# Fitting a minibinder to a DUF4325 domain surface

This site poses a problem of mixed chemistry: a binder must cover exposed leucine and methionine side chains while accommodating the charges, serines and backbone groups around them. The target is a DUF4325 domain-containing protein from Campylobacterales, and the binder is a helical minibinder of 87 residues. Every structure and every verdict on binding here comes from prediction, not measurement.

Target sequence: MEIYDFAKEFSKNPGLRKESMTPGISGEKFRDEVLEKYFKANKPIYIDVNGVESSLGSSFLSEAFGNIAVKYGKDKFLEIVHFVDGEKNQITKEMMINRVEEAIKKMSE

Starting binder: PRLTEDKREMAREDFSDYNGIVAFKKGIKISEEVIEKVIDLFLSYADNEGITAEAFVESLRNDPEFSKHFDEEDFDRFLGIAKYYME

The predicted pose of the binder on its target:
Amino acid sequence: MEIYDFAKEFSKNPGLRKESMTPGISGEKFRDEVLEKYFKANKPIYIDVNGVESSLGSSFLSEAFGNIAVKYGKDKFLEIVHFVDGEKNQITKEMMINRVEEAIKKMSE
Amino acid sequence: PRLTEDKREMAREDFSDYNGIVAFKKGIKISEEVIEKVIDLFLSYADNEGITAEAFVESLRNDPEFSKHFDEEDFDRFLGIAKYYME
């Protein structure tokens, strides 16, 4: 199982929603340059955020995970996106799921 | 041009999340009260067609209530957020 080490491969301190806000470390960049590749390849990603010094904020999670879940649907999203075990990883996953559910709900309104 | 309610919520999230990132990076937490005031001022400026993102940030920079909490890096990030929603 290949683990995506978020801190090493993306950022120890991820930023905000858009590249215009935090260039190089945005949710937009993670969605377009990392997540999209896994979705297009139909391959699971196993994310480990334990090395992150800060946290993944709501705007980052919404832009990256919420937006791509809207694009591909919740069922496909859950097949592709996983977090490894660990307290920080599971807390981040719970926050992410909340953002995904919000994004999908707003799509239907 | 006015922001939709969704965009107002998104802007609120961006400014609030910035507070979490800034506090961690600098080892200090800027009070939620100060960030709420920044958000309120931004939303007020965003409702006015004649006011730019730069004007919003300059008003923060020139007001000691805000400028005593923020440095130029903070103002650059606020400008990035404001531009996204106002432009």

Each trial is built on and compared with the reference, the best design so far.

## Helix 1 and the flanking helix 5

Trial 1. Applied to the starting binder, M10Q and D14E are together predicted to be neutral for binding. Binder M10 rests against target R17, which Q10 only grazes. E14 keeps the aspartate's salt bridge to target R17, hydrogen bond to S59 and packing on M21, and also reaches L16 and the R17 backbone. Gains and losses may cancel, and neither replacement is kept.

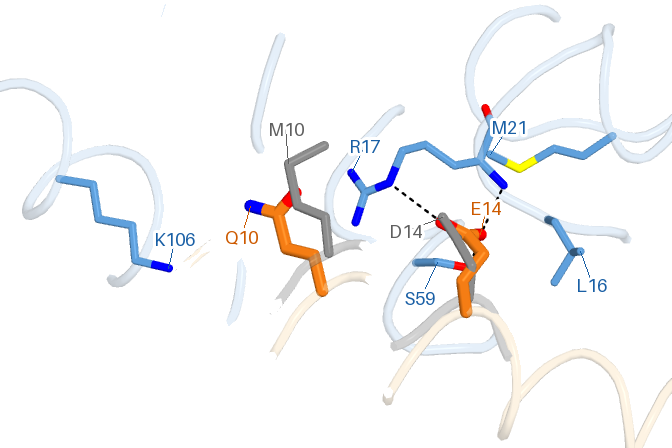
D14E and M10Q are shown near target L16, R17, M21 and S59, with old side chains gray, new ones orange and target residues blue. These views use one predicted model apiece and draw its polar contacts as dashes; a bond that most other predictions lack is treated as absent in the text.

Trial 2. Compared with the reference, the binder carrying M10Y and R77D shows a loss of predicted affinity. Y10 still lies against target R17, while D77 gives up the arginine's glancing contact with target M21, T22 and P23. Farther along helix 1, binder I21 leaves target G15 and binder F24 leaves target S54. The helix may sit less snugly, though either replacement could be responsible. Both are dropped.

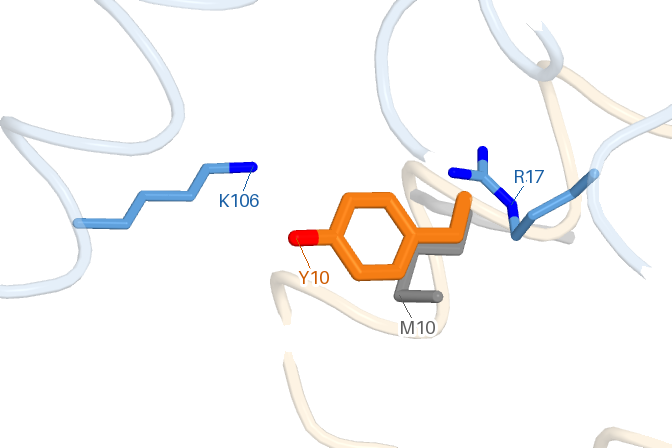
M10Y is shown with target R17 and K106.

Trial 3. Modelled binding after Y84W is on par with that of the reference. Both rings pack from helix 5 against target K18 and M21, so the larger indole appears to add nothing useful. Y84 stays.

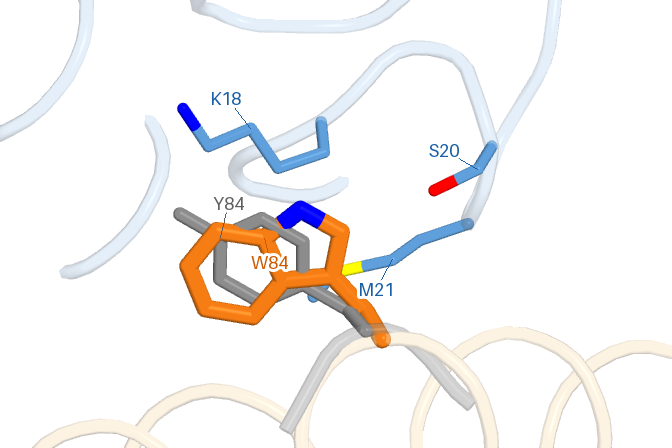
Y84W is shown with target K18, S20 and M21.

Trial 4. The variant with D6Y and E13Y is predicted to bind far less strongly than the reference. In helix 1, D6 originally brushes target K106, while E13 forms a salt bridge with target R17 and touches S58. The variant cannot be placed reliably, so its contacts are unknown. Losing the bridge is a plausible cause, but the replacements are not separated, and both are discarded.

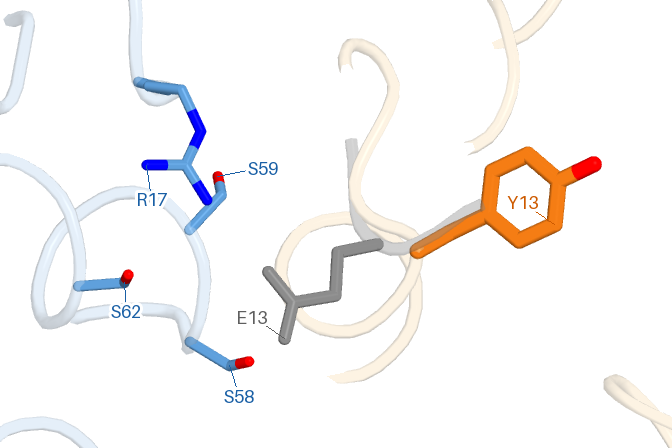
E13Y is shown with target R17, S58, S59 and S62.

Trial 5. With D17T and R77E applied, binding is expected to be sharply reduced. Binder D17, in helix 1, lies against target G57 and hydrogen-bonds to the backbone of S58 and S59 and to the S59 side chain. Binder R77 makes only marginal contact. No dependable pose emerges for the variant. The richer contacts of D17 make its loss the likelier cause, although the charge reversal at 77 may contribute. The reference stands.

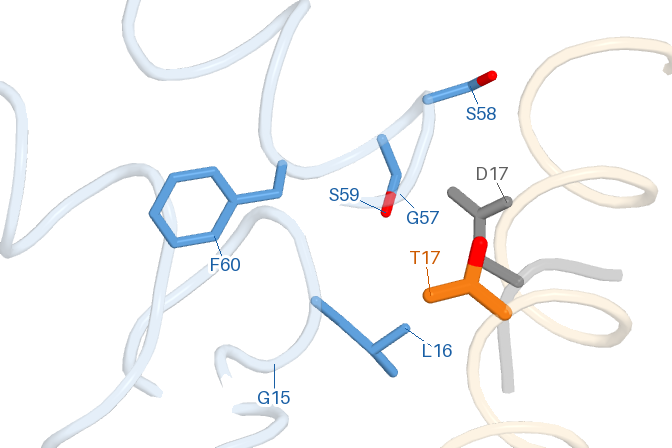
D17T is shown with target L16, G57, S58 and S59.

Trial 6. Applied together, M10E and Y84D are predicted to be detrimental to binding. E10 still touches target R17, and D84 still touches target K18 and M21. Binder D14 gains packing on target R17 but loses its hydrogen bond to S59. A small, charged aspartate probably covers methionine less well than a ring does, though this pair cannot establish that. Neither is retained.

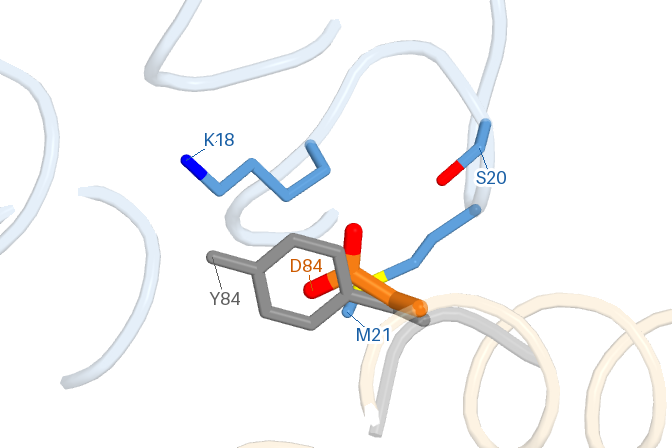
Y84D is shown with target K18, S20 and M21.

## Toward the ends of helix 1

Trial 7. Relative to the reference, the binder carrying F24Y shows essentially no change in predicted affinity. Y24 preserves the ring's packing on target E53 and S54, reaches N13 and hydrogen-bonds to E53. That bond may only repay the cost of displacing water from the polar groups. F24 remains.

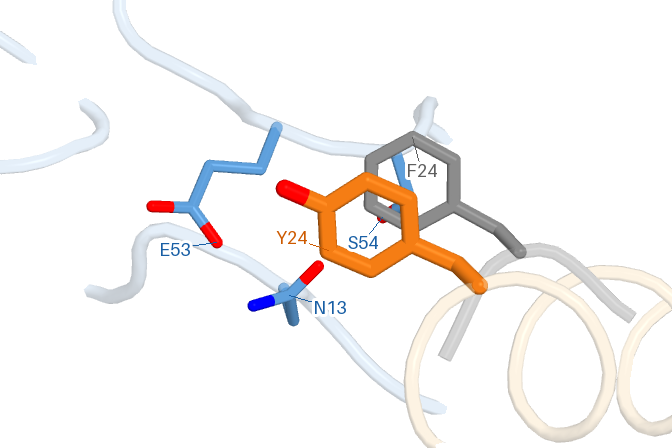
F24Y is shown with target N13, E53 and S54.

Trial 8. Computed binding after E9K is far better than that of the reference. Binder E9 forms a salt bridge with target K106, whereas K9 pairs with target E102. Because E102 also lies close to binder E13, the lysine plausibly offsets repulsion between these acids, which would explain why exchanging salt bridges matters so much. Binder D17 meanwhile trades its hydrogen bond to the target S59 side chain for packing. E9K is carried forward in the new reference.

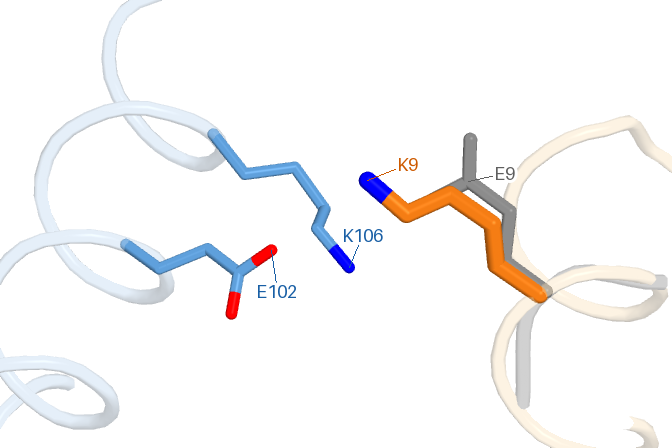
E9K is shown with target E102 and K106.

## The middle of helix 1

Trial 9. The variant with E13L and D17T is modelled as binding far less strongly than the new reference. It removes both the carboxylate that pairs with target R17 and the one that engages the backbone of target S58 and S59. No trustworthy pose is found. Any relief from repulsion by target E102 seems outweighed, and the pair is dropped.

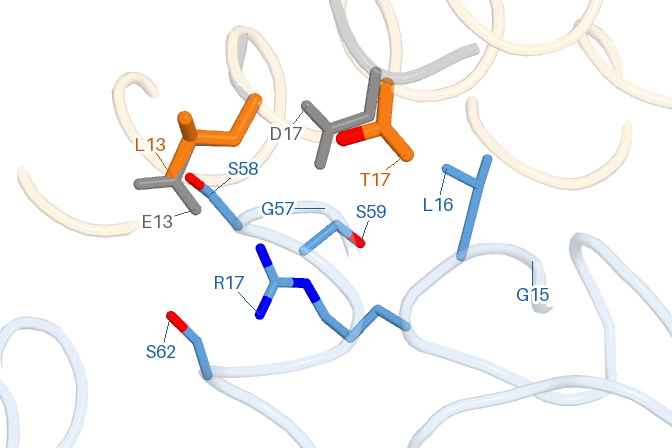
D17T and E13L are laid onto the earlier design's pose, near target R17, G57, S58 and S59.

Trial 10. With E13D alone, predicted binding is greatly reduced. The charge is unchanged, but D13 only skims target R17 and S58, and the salt bridge disappears. Binder D17 reverts from packing on target S59 to hydrogen bonding with its side chain. Aspartate is one methylene shorter than glutamate, which suggests that position 13 needs reach as well as charge. E13 stays.

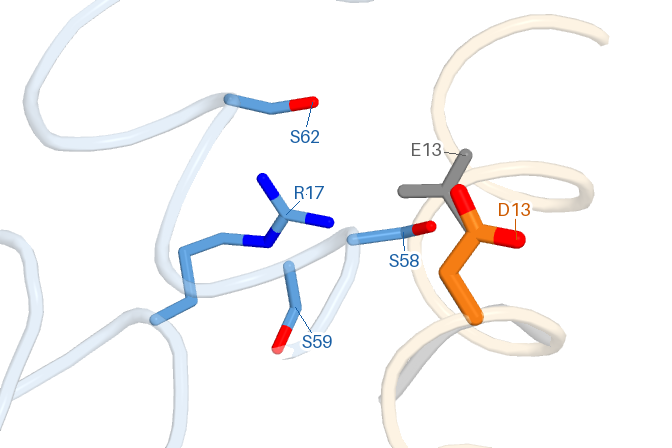
E13D is shown with target R17, S58, S59 and S62.

Trial 11. On its own, D17L is predicted to be highly detrimental to binding. The variant has no reliable placement. Leucine branches much as aspartate does, but its side chain cannot accept hydrogen bonds. Target S58 and S59 sit where a loop enters a helix, a place where free backbone NH groups typically welcome a carboxylate. Losing that match probably explains the result, and D17 is retained.

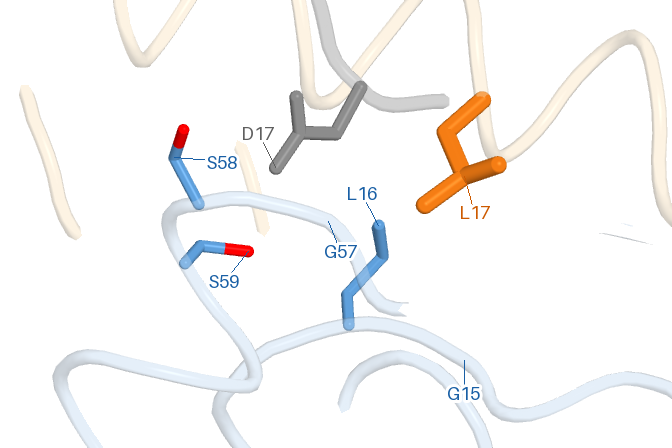
D17L is shown with target L16, G57, S58 and S59.

Trial 12. Against the reference, the binder carrying D17R shows a large loss of computed affinity. The arginine still touches target G57, but hydrogen-bonds to S55 instead of the S58 and S59 backbone, and the binder shifts. Binder M10 and E13 leave target R17 for S58, breaking the salt bridge, while binder D6 moves from target K106 toward the like-charged E102. A long cation apparently cannot fill the aspartate's place, and it is rejected.

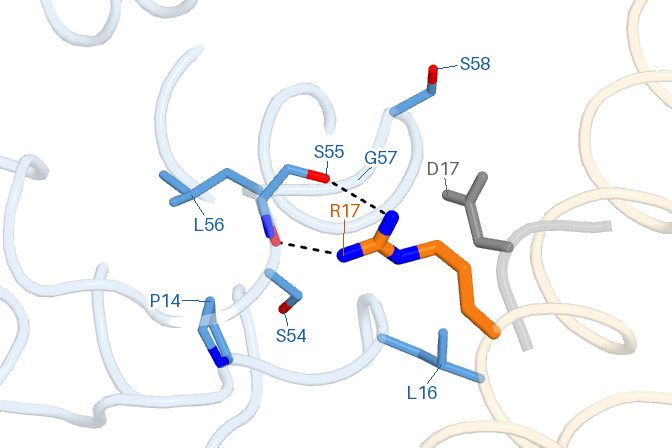
D17R is shown with target S54, S55, G57 and S58.

## The scaffold and the nonpolar contacts

Trial 13. Predicted binding after N19A and I51E is better than that of the reference. Neither position 19 in helix 1 nor position 51 in a loop holds a steady target contact, before or after. Elsewhere, binder D14 gains packing on target R17, and binder I21 loses it on target L16. These contacts do not explain the gain, and neither replacement can be credited alone. Both join E9K in the reference.

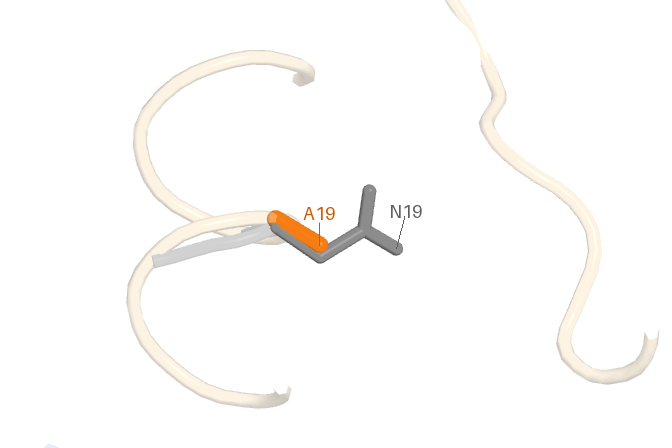
N19A is shown, with no target residue near enough to draw.

Trial 14. The variant with S59A, in the binder's own helix 3, is predicted to bind about as strongly as the reference. Neither serine nor alanine makes lasting contact with the target here, consistent with the lack of effect. The serine stays.

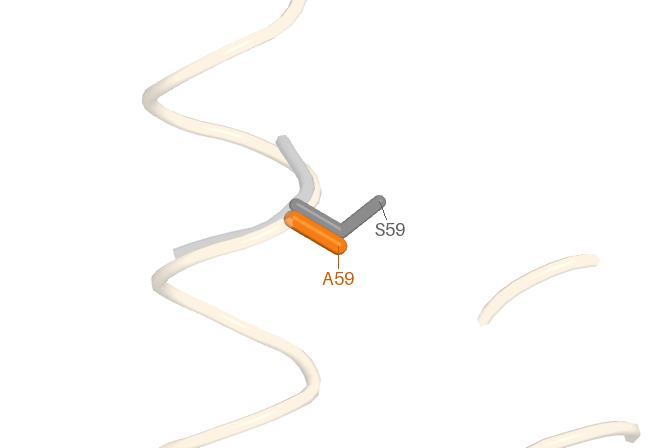
Binder S59A is shown, with no target residue in drawing range.

Trial 15. With K37R applied, binding is expected to be maintained. This helix 2 position keeps its positive charge and has no persistent target partner in either form. The reference is unchanged.

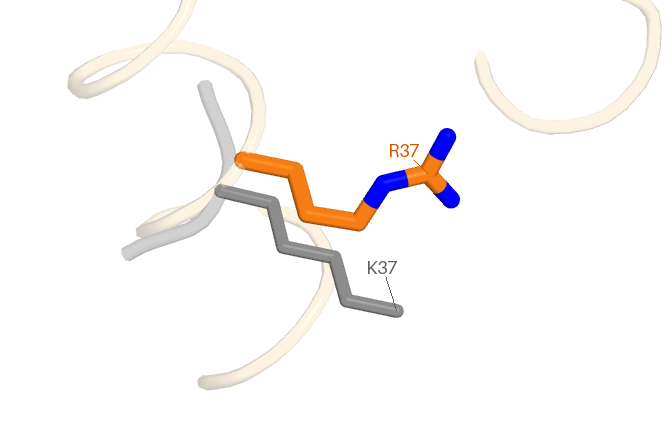
K37R is shown, with no target residue close enough to include.

Trial 16. Applied together, F24L and I81L are predicted to be strongly detrimental to binding. L24 keeps contact with target S54 but loses E53, while L81 in helix 5 packs on target L16 and M21 as isoleucine does. The missing ring is the more visible explanation, although altered branching at 81 could also matter. Neither is adopted.

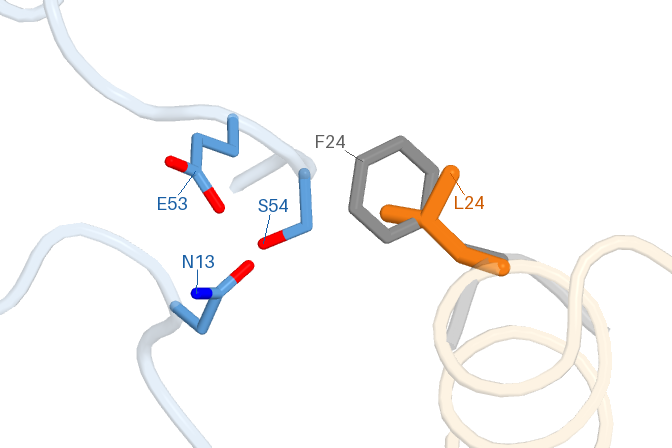
F24L is shown with target N13, E53 and S54.

## The whole interface

The best design overall carries E9K, N19A and I51E. Its interface is modelled with confidence, and it is predicted to bind far better than the start.

Final binder: PRLTEDKRKMAREDFSDYAGIVAFKKGIKISEEVIEKVIDLFLSYADNEGETAEAFVESLRNDPEFSKHFDEEDFDRFLGIAKYYME

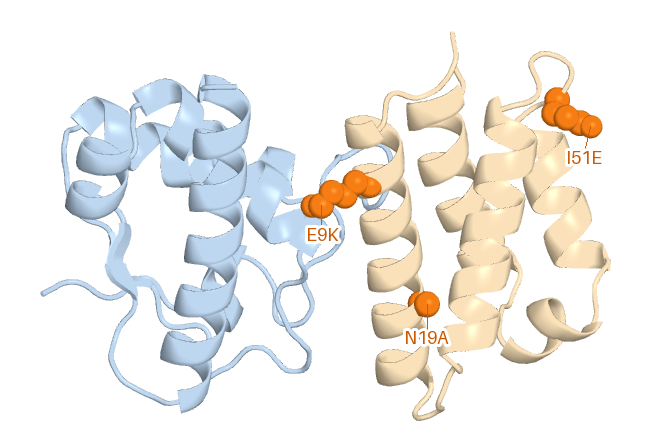
The final complex is shown with the target pale blue, the binder pale orange and side chains that differ from the start as orange spheres.

The predictions favor a precise polar face on helix 1. Binder position 17 calls for aspartate against the backbone of target S58 and S59, position 13 for a glutamate long enough to reach target R17, and position 9 for lysine beside target E102. An acid at 14 also pairs with target R17, with glutamate tolerated there alongside M10Q. Binder A19 and E51 are favored as a pair, for reasons that remain unclear.

Around this center, the favored design covers target L16 and M21 with binder Y18, I81, Y84 and Y85, and holds an aromatic ring at 24 against target E53 and S54. Larger aromatics at 24 or 84 bring no predicted gain. The predictions argue most clearly against shortening E13 or putting leucine or arginine at 17. More tentatively, since the evidence comes from paired replacements, they also argue against giving up the rings at 24 and 84.